Side-chain substitutions in a minibinder against the YcgL domain-containing protein AHAT_33570

The surface covered by the binder consisted of β-strands and adjoining loops, where exposed nonpolar and aromatic side chains lay among charged ones. It belonged to the YcgL domain-containing protein AHAT_33570 from Alteromonadaceae, and the binder was a helical minibinder of 65 residues. Binding was never measured, and all structures and outcomes described here were computational predictions.

Target sequence: MFCAVYKSLKKQQTYLYIEKKDDFSPVPASLLELMGAKELVMLVPKRPTKDFASVEINTLEAAFKEQGYYLQLPPPPENYLKQHLAAQAKAKND

Starting binder sequence: GVSRIDTRMMAATAMDIYFSPDDDESAIESIRTMIRFLENNRAELSDDAMRLLMFLKRLLPRKLQ

Modelled complex:
Amino acid sequence: MFCAVYKSLKKQQTYLYIEKKDDFSPVPASLLELMGAKELVMLVPKRPTKDFASVEINTLEAAFKEQGYYLQLPPPPENYLKQHLAAQAKAKND
Amino acid sequence: GVSRIDTRMMAATAMDIYFSPDDDESAIESIRTMIRFLENNRAELSDDAMRLLMFLKRLLPRKLQ
Repeated sequence: MFCAVYKSLKKQQTYLYIEKKDDFSPVPASLLELMGAKELVMLVPKRPTKDFASVEINTLEAAFKEQGYYLQLPPPPENYLKQHLAAQAKAKND
Repeated sequence: GVSRIDTRMMAATAMDIYFSPDDDESAIESIRTMIRFLENNRAELSDDAMRLLMFLKRLLPRKLQ
């Protein structure tokens, strides 16, 4: 099962996940208004088979069950986590 | 445009599809959606995003078999 991921063209780093492509009926009208124009980026597995997922699977499943969509906002400042990842990964795939 | 975050999210999804044995019909639609998004923004693609586009175009025929 895949869900649709839309990016906000107005709000940076803001993504809306919905279970059916083009079906925004579960999403509050006020939220759609705040996002403004949206662009479909991709369809993602609800249950990824590997640790390649960009969103925690339990978080996504819970949001779909509770409200029928998931809103991904920019992460909070993560100075210690960023430092740890940089020291560990050193992946030069920018 | 296509941000670095967009590229990372699409790359993660592409890798999951590449290693997944299941859901080929949805996987095909997902690959086509990412290709369309990248093609719609072709003039603004970074080198990494262009490489991802080329990878997706090779991955699509593999899933069609």

In the starting model, binder helix 1 ran from target Lys7 and Tyr15 across Met42 to the loop bearing Thr49 and Phe52. Helix 2 lay along the target strand from Glu39 to Leu43. Each round made one substitution in the best design so far, termed the reference, and compared the variant with it.

1. Predicted binding with S26E held about level. Ser26, in binder helix 2, had rested against target Phe2. The glutamate kept that contact, reached target Met1 and formed a hydrogen bond to the Phe2 backbone. These additions brought no evident benefit, and the starting design remained the reference.

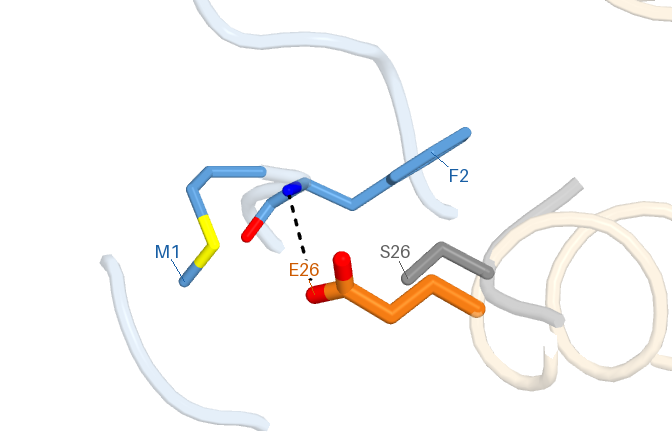
S26E beside target Met1 and Phe2, with the old side chain in gray, the new one in orange and target residues in blue. Each close-up shows one of several predicted models, with close polar atoms joined by dashes; the text follows the consensus of the predictions, so the two can differ.

2. Relative to the reference, F37E was predicted to bind far worse. The ring of binder Phe37 had lain against target Glu39 and Val41, whereas the variant could not be placed on the target with confidence. Glutamate probably both removed nonpolar packing and brought a negative charge up to Glu39. Phe37 was retained.

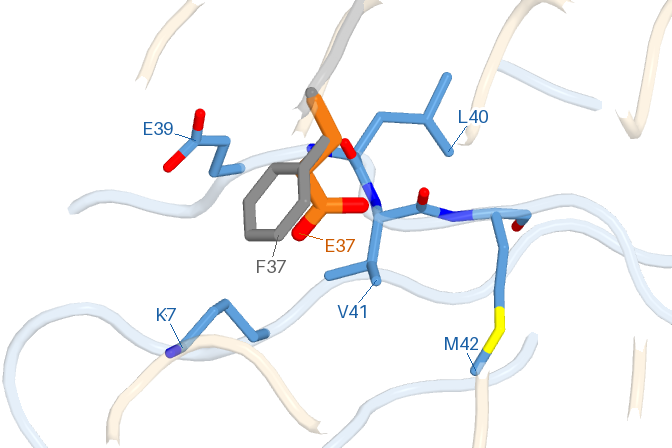
F37E laid onto the earlier design's pose, near target Lys7, Glu39 and Val41.

3. With E29V introduced, the computed affinity of the binder for the target held roughly steady. Binder Glu29 had formed a salt bridge with target Lys21 and leaned on Leu43, while valine only grazed Leu43. The salt bridge therefore seemed to contribute little in this design. The substitution was not adopted.

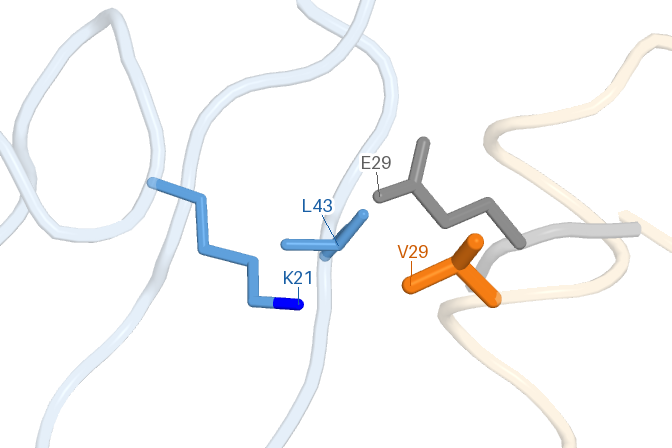
E29V with target Lys21 and Leu43.

4. The F37Y variant and the reference were predicted to bind about equally. Tyrosine covered target Glu39 and Val41 as phenylalanine had, suggesting that either aromatic ring suited the site. Elsewhere, binder Thr13 gained contact with target Met42, and binder Asn41 lost its hydrogen bond to Glu39. The reference was unchanged.

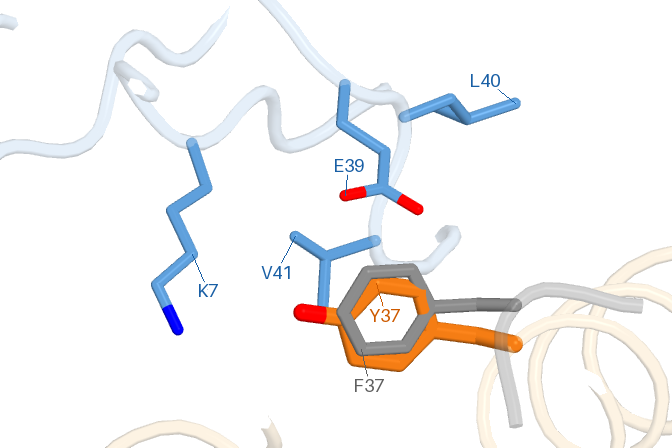
F37Y with target Lys7, Glu39, Leu40 and Val41.

5. The predicted outcome of T13V was a gain in binding. Thr13, in binder helix 1, had contacted target Val44, and valine reached Met42 and Phe52 as well. Exchanging a hydroxyl for a methyl group preserved the branched shape and probably matched these nonpolar neighbours better. Binder Arg8, Met9 and Asp16 also gained contact with target Ala53, Phe52 and Thr49, respectively, while binder Ser26 left target Phe2. This variant became the reference.

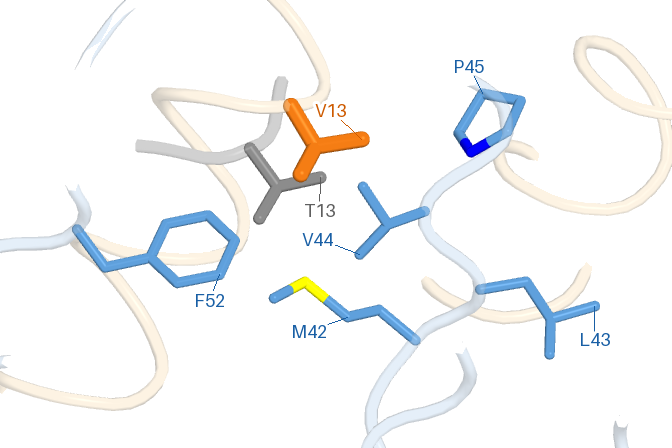
T13V among target Met42, Val44, Pro45 and Phe52.

6. Modelled binding with S30W worsened sharply. Ser30, in binder helix 2, had been hydrogen-bonded to the backbone of target Leu43 and had fitted against Leu43 and Pro45. The variant gave no reliable arrangement of the complex, plausibly because a bulky indole could neither fit so near the strand nor reproduce that bond. Serine was kept.

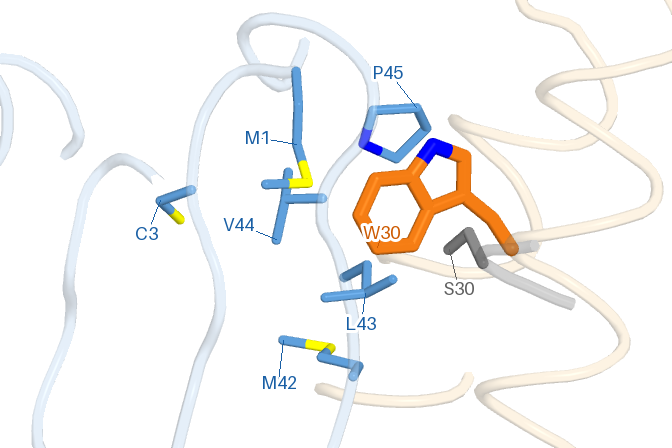
S30W laid onto the earlier design's pose, near target Met42, Leu43, Val44 and Pro45.

7. Compared with the reference, V13A was expected to bind much more weakly. Binder Val13 had bridged target Met42, Val44 and Phe52, and with alanine the binder's placement became uncertain. Together with round 5, this suggested that the site needed enough nonpolar bulk to span those residues. Val13 stayed.

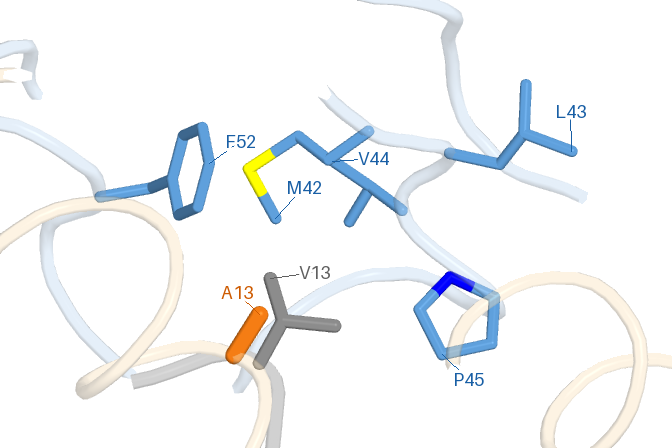
V13A among target Met42, Val44, Pro45 and Phe52.

8. With I5Q introduced, predicted affinity rose substantially. At this position in binder helix 1, isoleucine and glutamine both lay against target Tyr15. Packing shifted along the helix: binder Met9 moved from target Phe52 to Ala53, which binder Arg8 left, binder Ala12 met Phe52, and binder Asp16 moved from target Thr49 to Pro48. A polar amide may have suited the position better, but the contacts did not explain so large a gain. I5Q joined T13V in the reference.

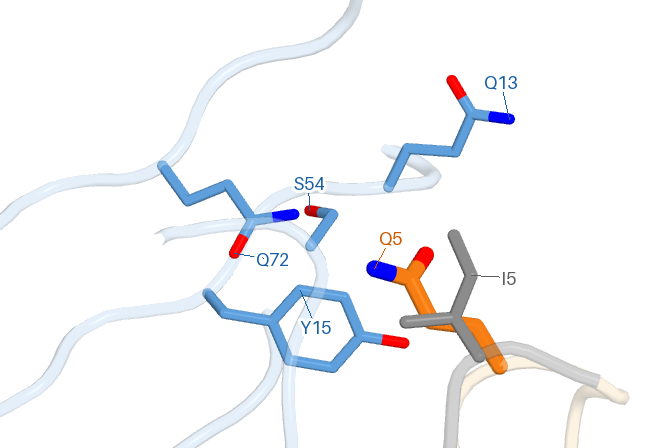
I5Q with target Gln13, Tyr15, Ser54 and Gln72.

9. The T33F variant was computed to bind far more weakly than the reference. Binder Thr33 had touched target Leu40, Met42 and Leu43, and phenylalanine added Val41. However, the binder lost the Glu29 salt bridge to target Lys21, the Phe37 contact with target Lys7 and the Asn41 hydrogen bond to target Glu39. The ring may have wedged helix 2 out of position, and it was not kept.

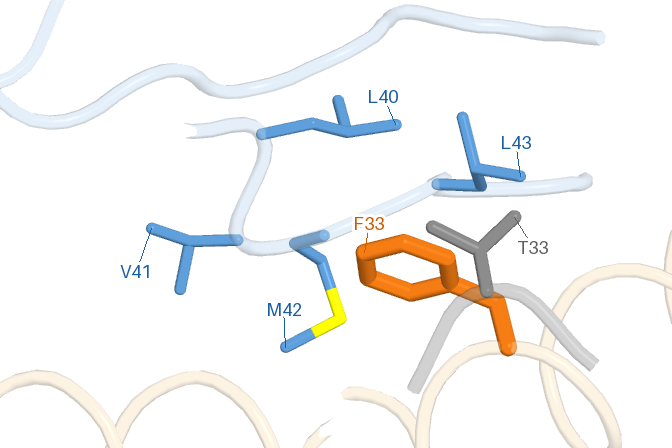
T33F beside target Leu40, Val41, Met42 and Leu43.

10. The modelled outcome of F37R was a large loss of binding. Arginine still lay on target Glu39 and Val41 and formed a salt bridge with Glu39, but it put a positive charge near target Lys7, which the phenyl ring had contacted. Binder Gly1 and Ser3 lost hydrogen bonds to target Lys7 and Tyr15, respectively, and binder Met10 left Val41. Lying between opposite charges, position 37 apparently suited a neutral ring, and phenylalanine remained.

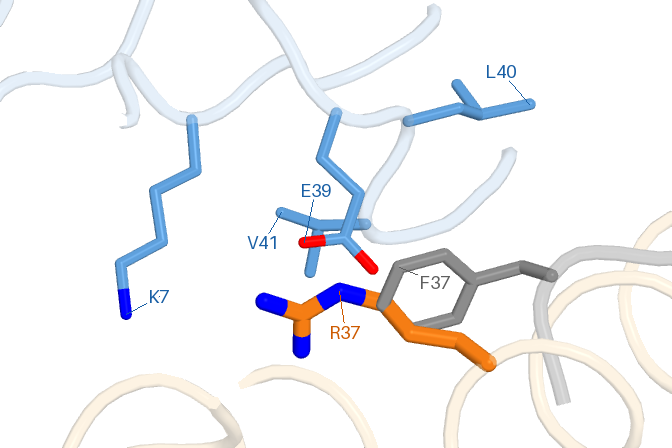
F37R with target Lys7, Glu39, Leu40 and Val41.

11. Predicted binding with T33S improved. Serine gave up the threonine's contact with target Leu40, kept Met42 and Leu43, and added a hydrogen bond to the Leu43 backbone. Binder Val13 reached target Pro45, binder Ser26 bonded to the backbone of target Lys46, and binder Asp16 shifted from target Pro48 to Thr49. Binder Met10 left Met42, and binder Asp22 lost a salt bridge to Lys46. In contrast to phenylalanine, the smaller side chain probably let helix 2 settle against the strand. T33S was carried forward.

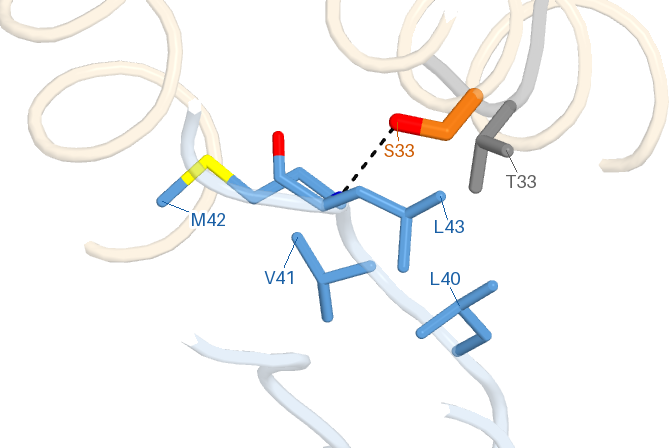
T33S beside target Leu40, Val41, Met42 and Leu43.

12. Relative to the new reference, M34F was predicted to bind far worse. Binder Met34 had rested on target Met42, and no dependable binding geometry emerged for the variant. A rigid ring presumably could not occupy the space that the flexible methionine had filled. Met34 was retained.

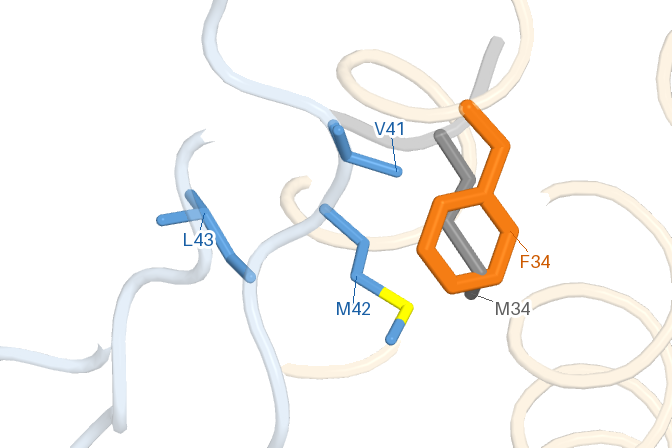
M34F with target Val41, Met42 and Leu43.

13. With I17L introduced, computed affinity fell steeply. Ile17, in binder helix 1, had sat against target Pro45, whereas leucine only brushed Pro45 and Arg47. Binder Ala12 and Val13 lost contact with target Phe52 and Pro45, respectively, and binder Asp16 lost its bond to the backbone of target Thr49. New contacts elsewhere with target Arg47 and Phe2 did not compensate. The altered branching seemed to unseat the helix from the loop, and isoleucine was kept.

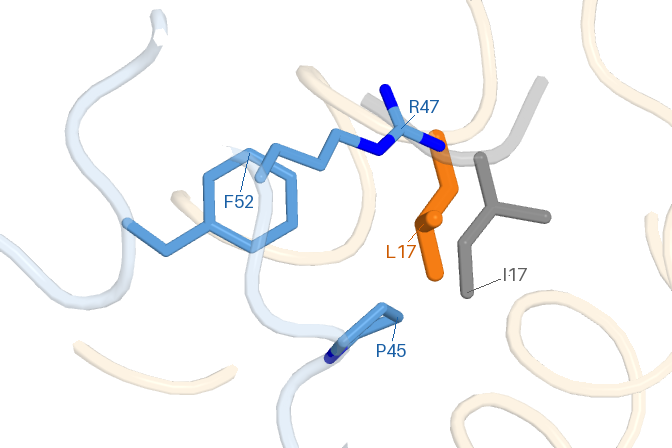
I17L with target Pro45, Arg47 and Phe52.

14. The M9L variant was expected to bind much less tightly than the reference. Binder Met9 had reached target Tyr15, Tyr17 and Met42. Leucine kept Tyr15 but exchanged the others for target Phe52 and Ala53. Although binder Asp6 and Met10 gained contacts with Tyr15 and Met42, respectively, the reach of the unbranched methionine appeared to matter more. The reference stood.

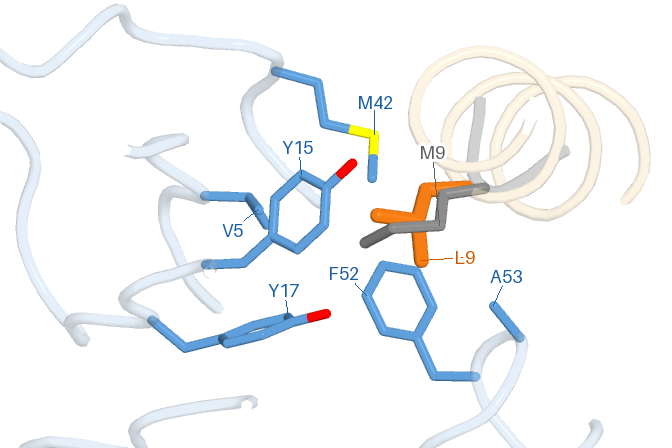
M9L among target Tyr15, Tyr17, Met42, Phe52 and Ala53.

15. The predicted outcome of S3Y was a loss of binding. Ser3, in the binder's N-terminal loop, had made only glancing contact with target Lys7 and Tyr15, while tyrosine lay against Lys7. The contacts gave no clear reason for the loss, and the substitution was set aside.

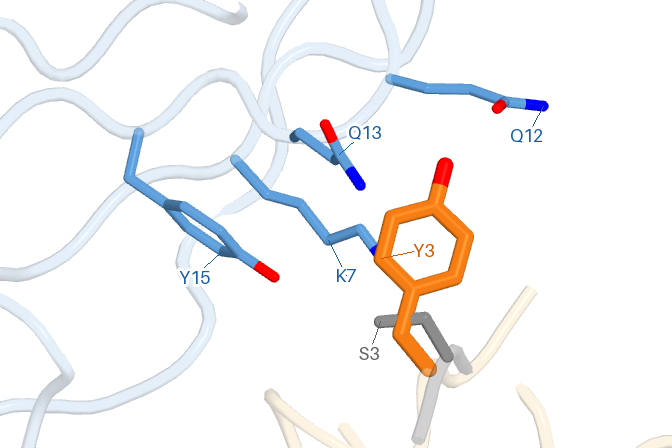
S3Y with target Lys7, Gln12, Gln13 and Tyr15.

16. Computed binding with S30Q worsened greatly. Binder Ser30 had bonded to the backbone of target Leu43 and touched Pro45, but the variant could not be positioned reliably. Glutamine can also donate hydrogen bonds, so its greater length was the likely difficulty. Ser30 stayed.

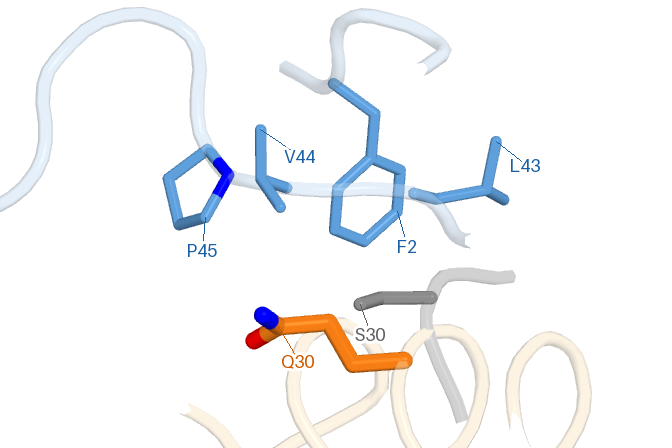
S30Q with target Phe2, Leu43, Val44 and Pro45.

17. Against the reference, D47P was predicted to bind worse. Position 47 lay in binder helix 3, and neither residue made a persistent contact with the target. Any effect was presumably indirect, perhaps through proline's constraint on the binder backbone. Aspartate was retained.

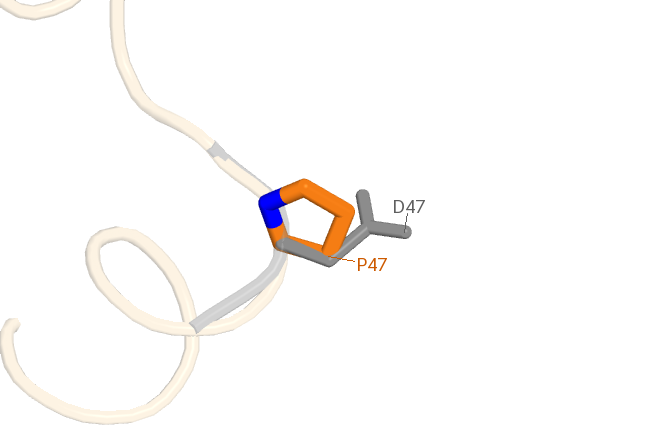
D47P in the binder, with no target residue near enough to be drawn.

18. With E29Q introduced, modelled affinity fell. In this reference, binder Glu29 only skimmed target Leu43, and glutamine did the same, so the contacts left the result unexplained. Loss of charge alone was a doubtful cause, since valine had been tolerated in the starting design. The reference was unchanged.

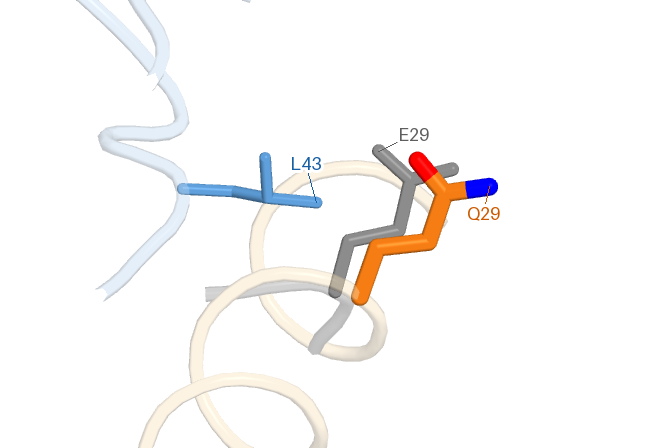
E29Q beside target Leu43.

19. The S30A variant was predicted to bind far more weakly than the reference. Alanine kept the contact with target Pro45 but lacked the hydroxyl that had bonded to the Leu43 backbone. Binder Ala12, Val13 and Asp16 also lost interactions with the target loop, while new ones formed with target Gln13 and Arg47. Small size alone thus seemed insufficient at position 30, and serine was kept.

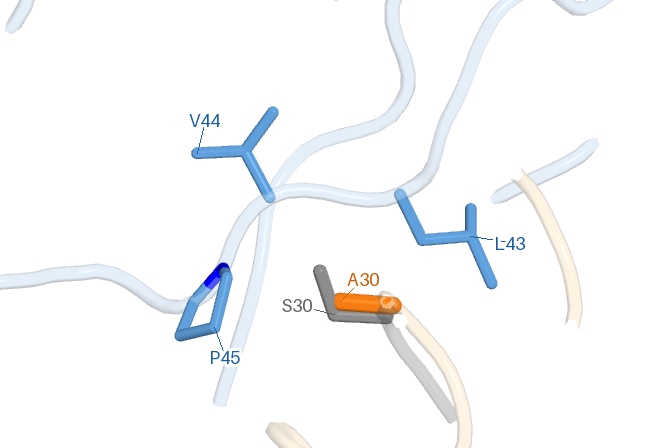
S30A with target Leu43, Val44 and Pro45.

The best design overall was I5Q+T13V+T33S. It was predicted to bind far better than the starting design, and its interface was modelled with confidence.

Final binder sequence: GVSRQDTRMMAAVAMDIYFSPDDDESAIESIRSMIRFLENNRAELSDDAMRLLMFLKRLLPRKLQ

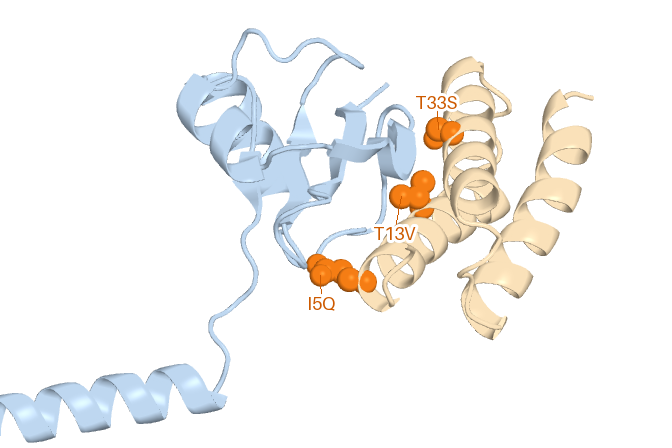
The final complex, with the target in pale blue, the binder in pale orange and the side chains of I5Q+T13V+T33S as orange spheres.

Taken together, the predictions favored a binder that covered target Met42, Pro45 and Phe52 with closely fitted nonpolar side chains. In binder helix 1, this meant valine at position 13, isoleucine at 17 and a methionine at 9 long enough to reach target Tyr17. Glutamine was preferred to isoleucine at position 5, beside target Tyr15. Binder Asp6 and Asp16 supplied flanking polar contacts with target Lys7 and Thr49, respectively, although neither was varied.

In binder helix 2, the predictions favored serines at positions 30 and 33, both hydrogen-bonded to the backbone of target Leu43. They also favored a flexible methionine at 34 against target Met42 and an uncharged aromatic ring at 37 over target Glu39 and Val41. They weighed most heavily against bulky residues at 30 and 33, loss of the hydroxyl at 30, phenylalanine at 34, either charge at 37, alanine at 13, and even the conservative change to leucine at 9 or 17.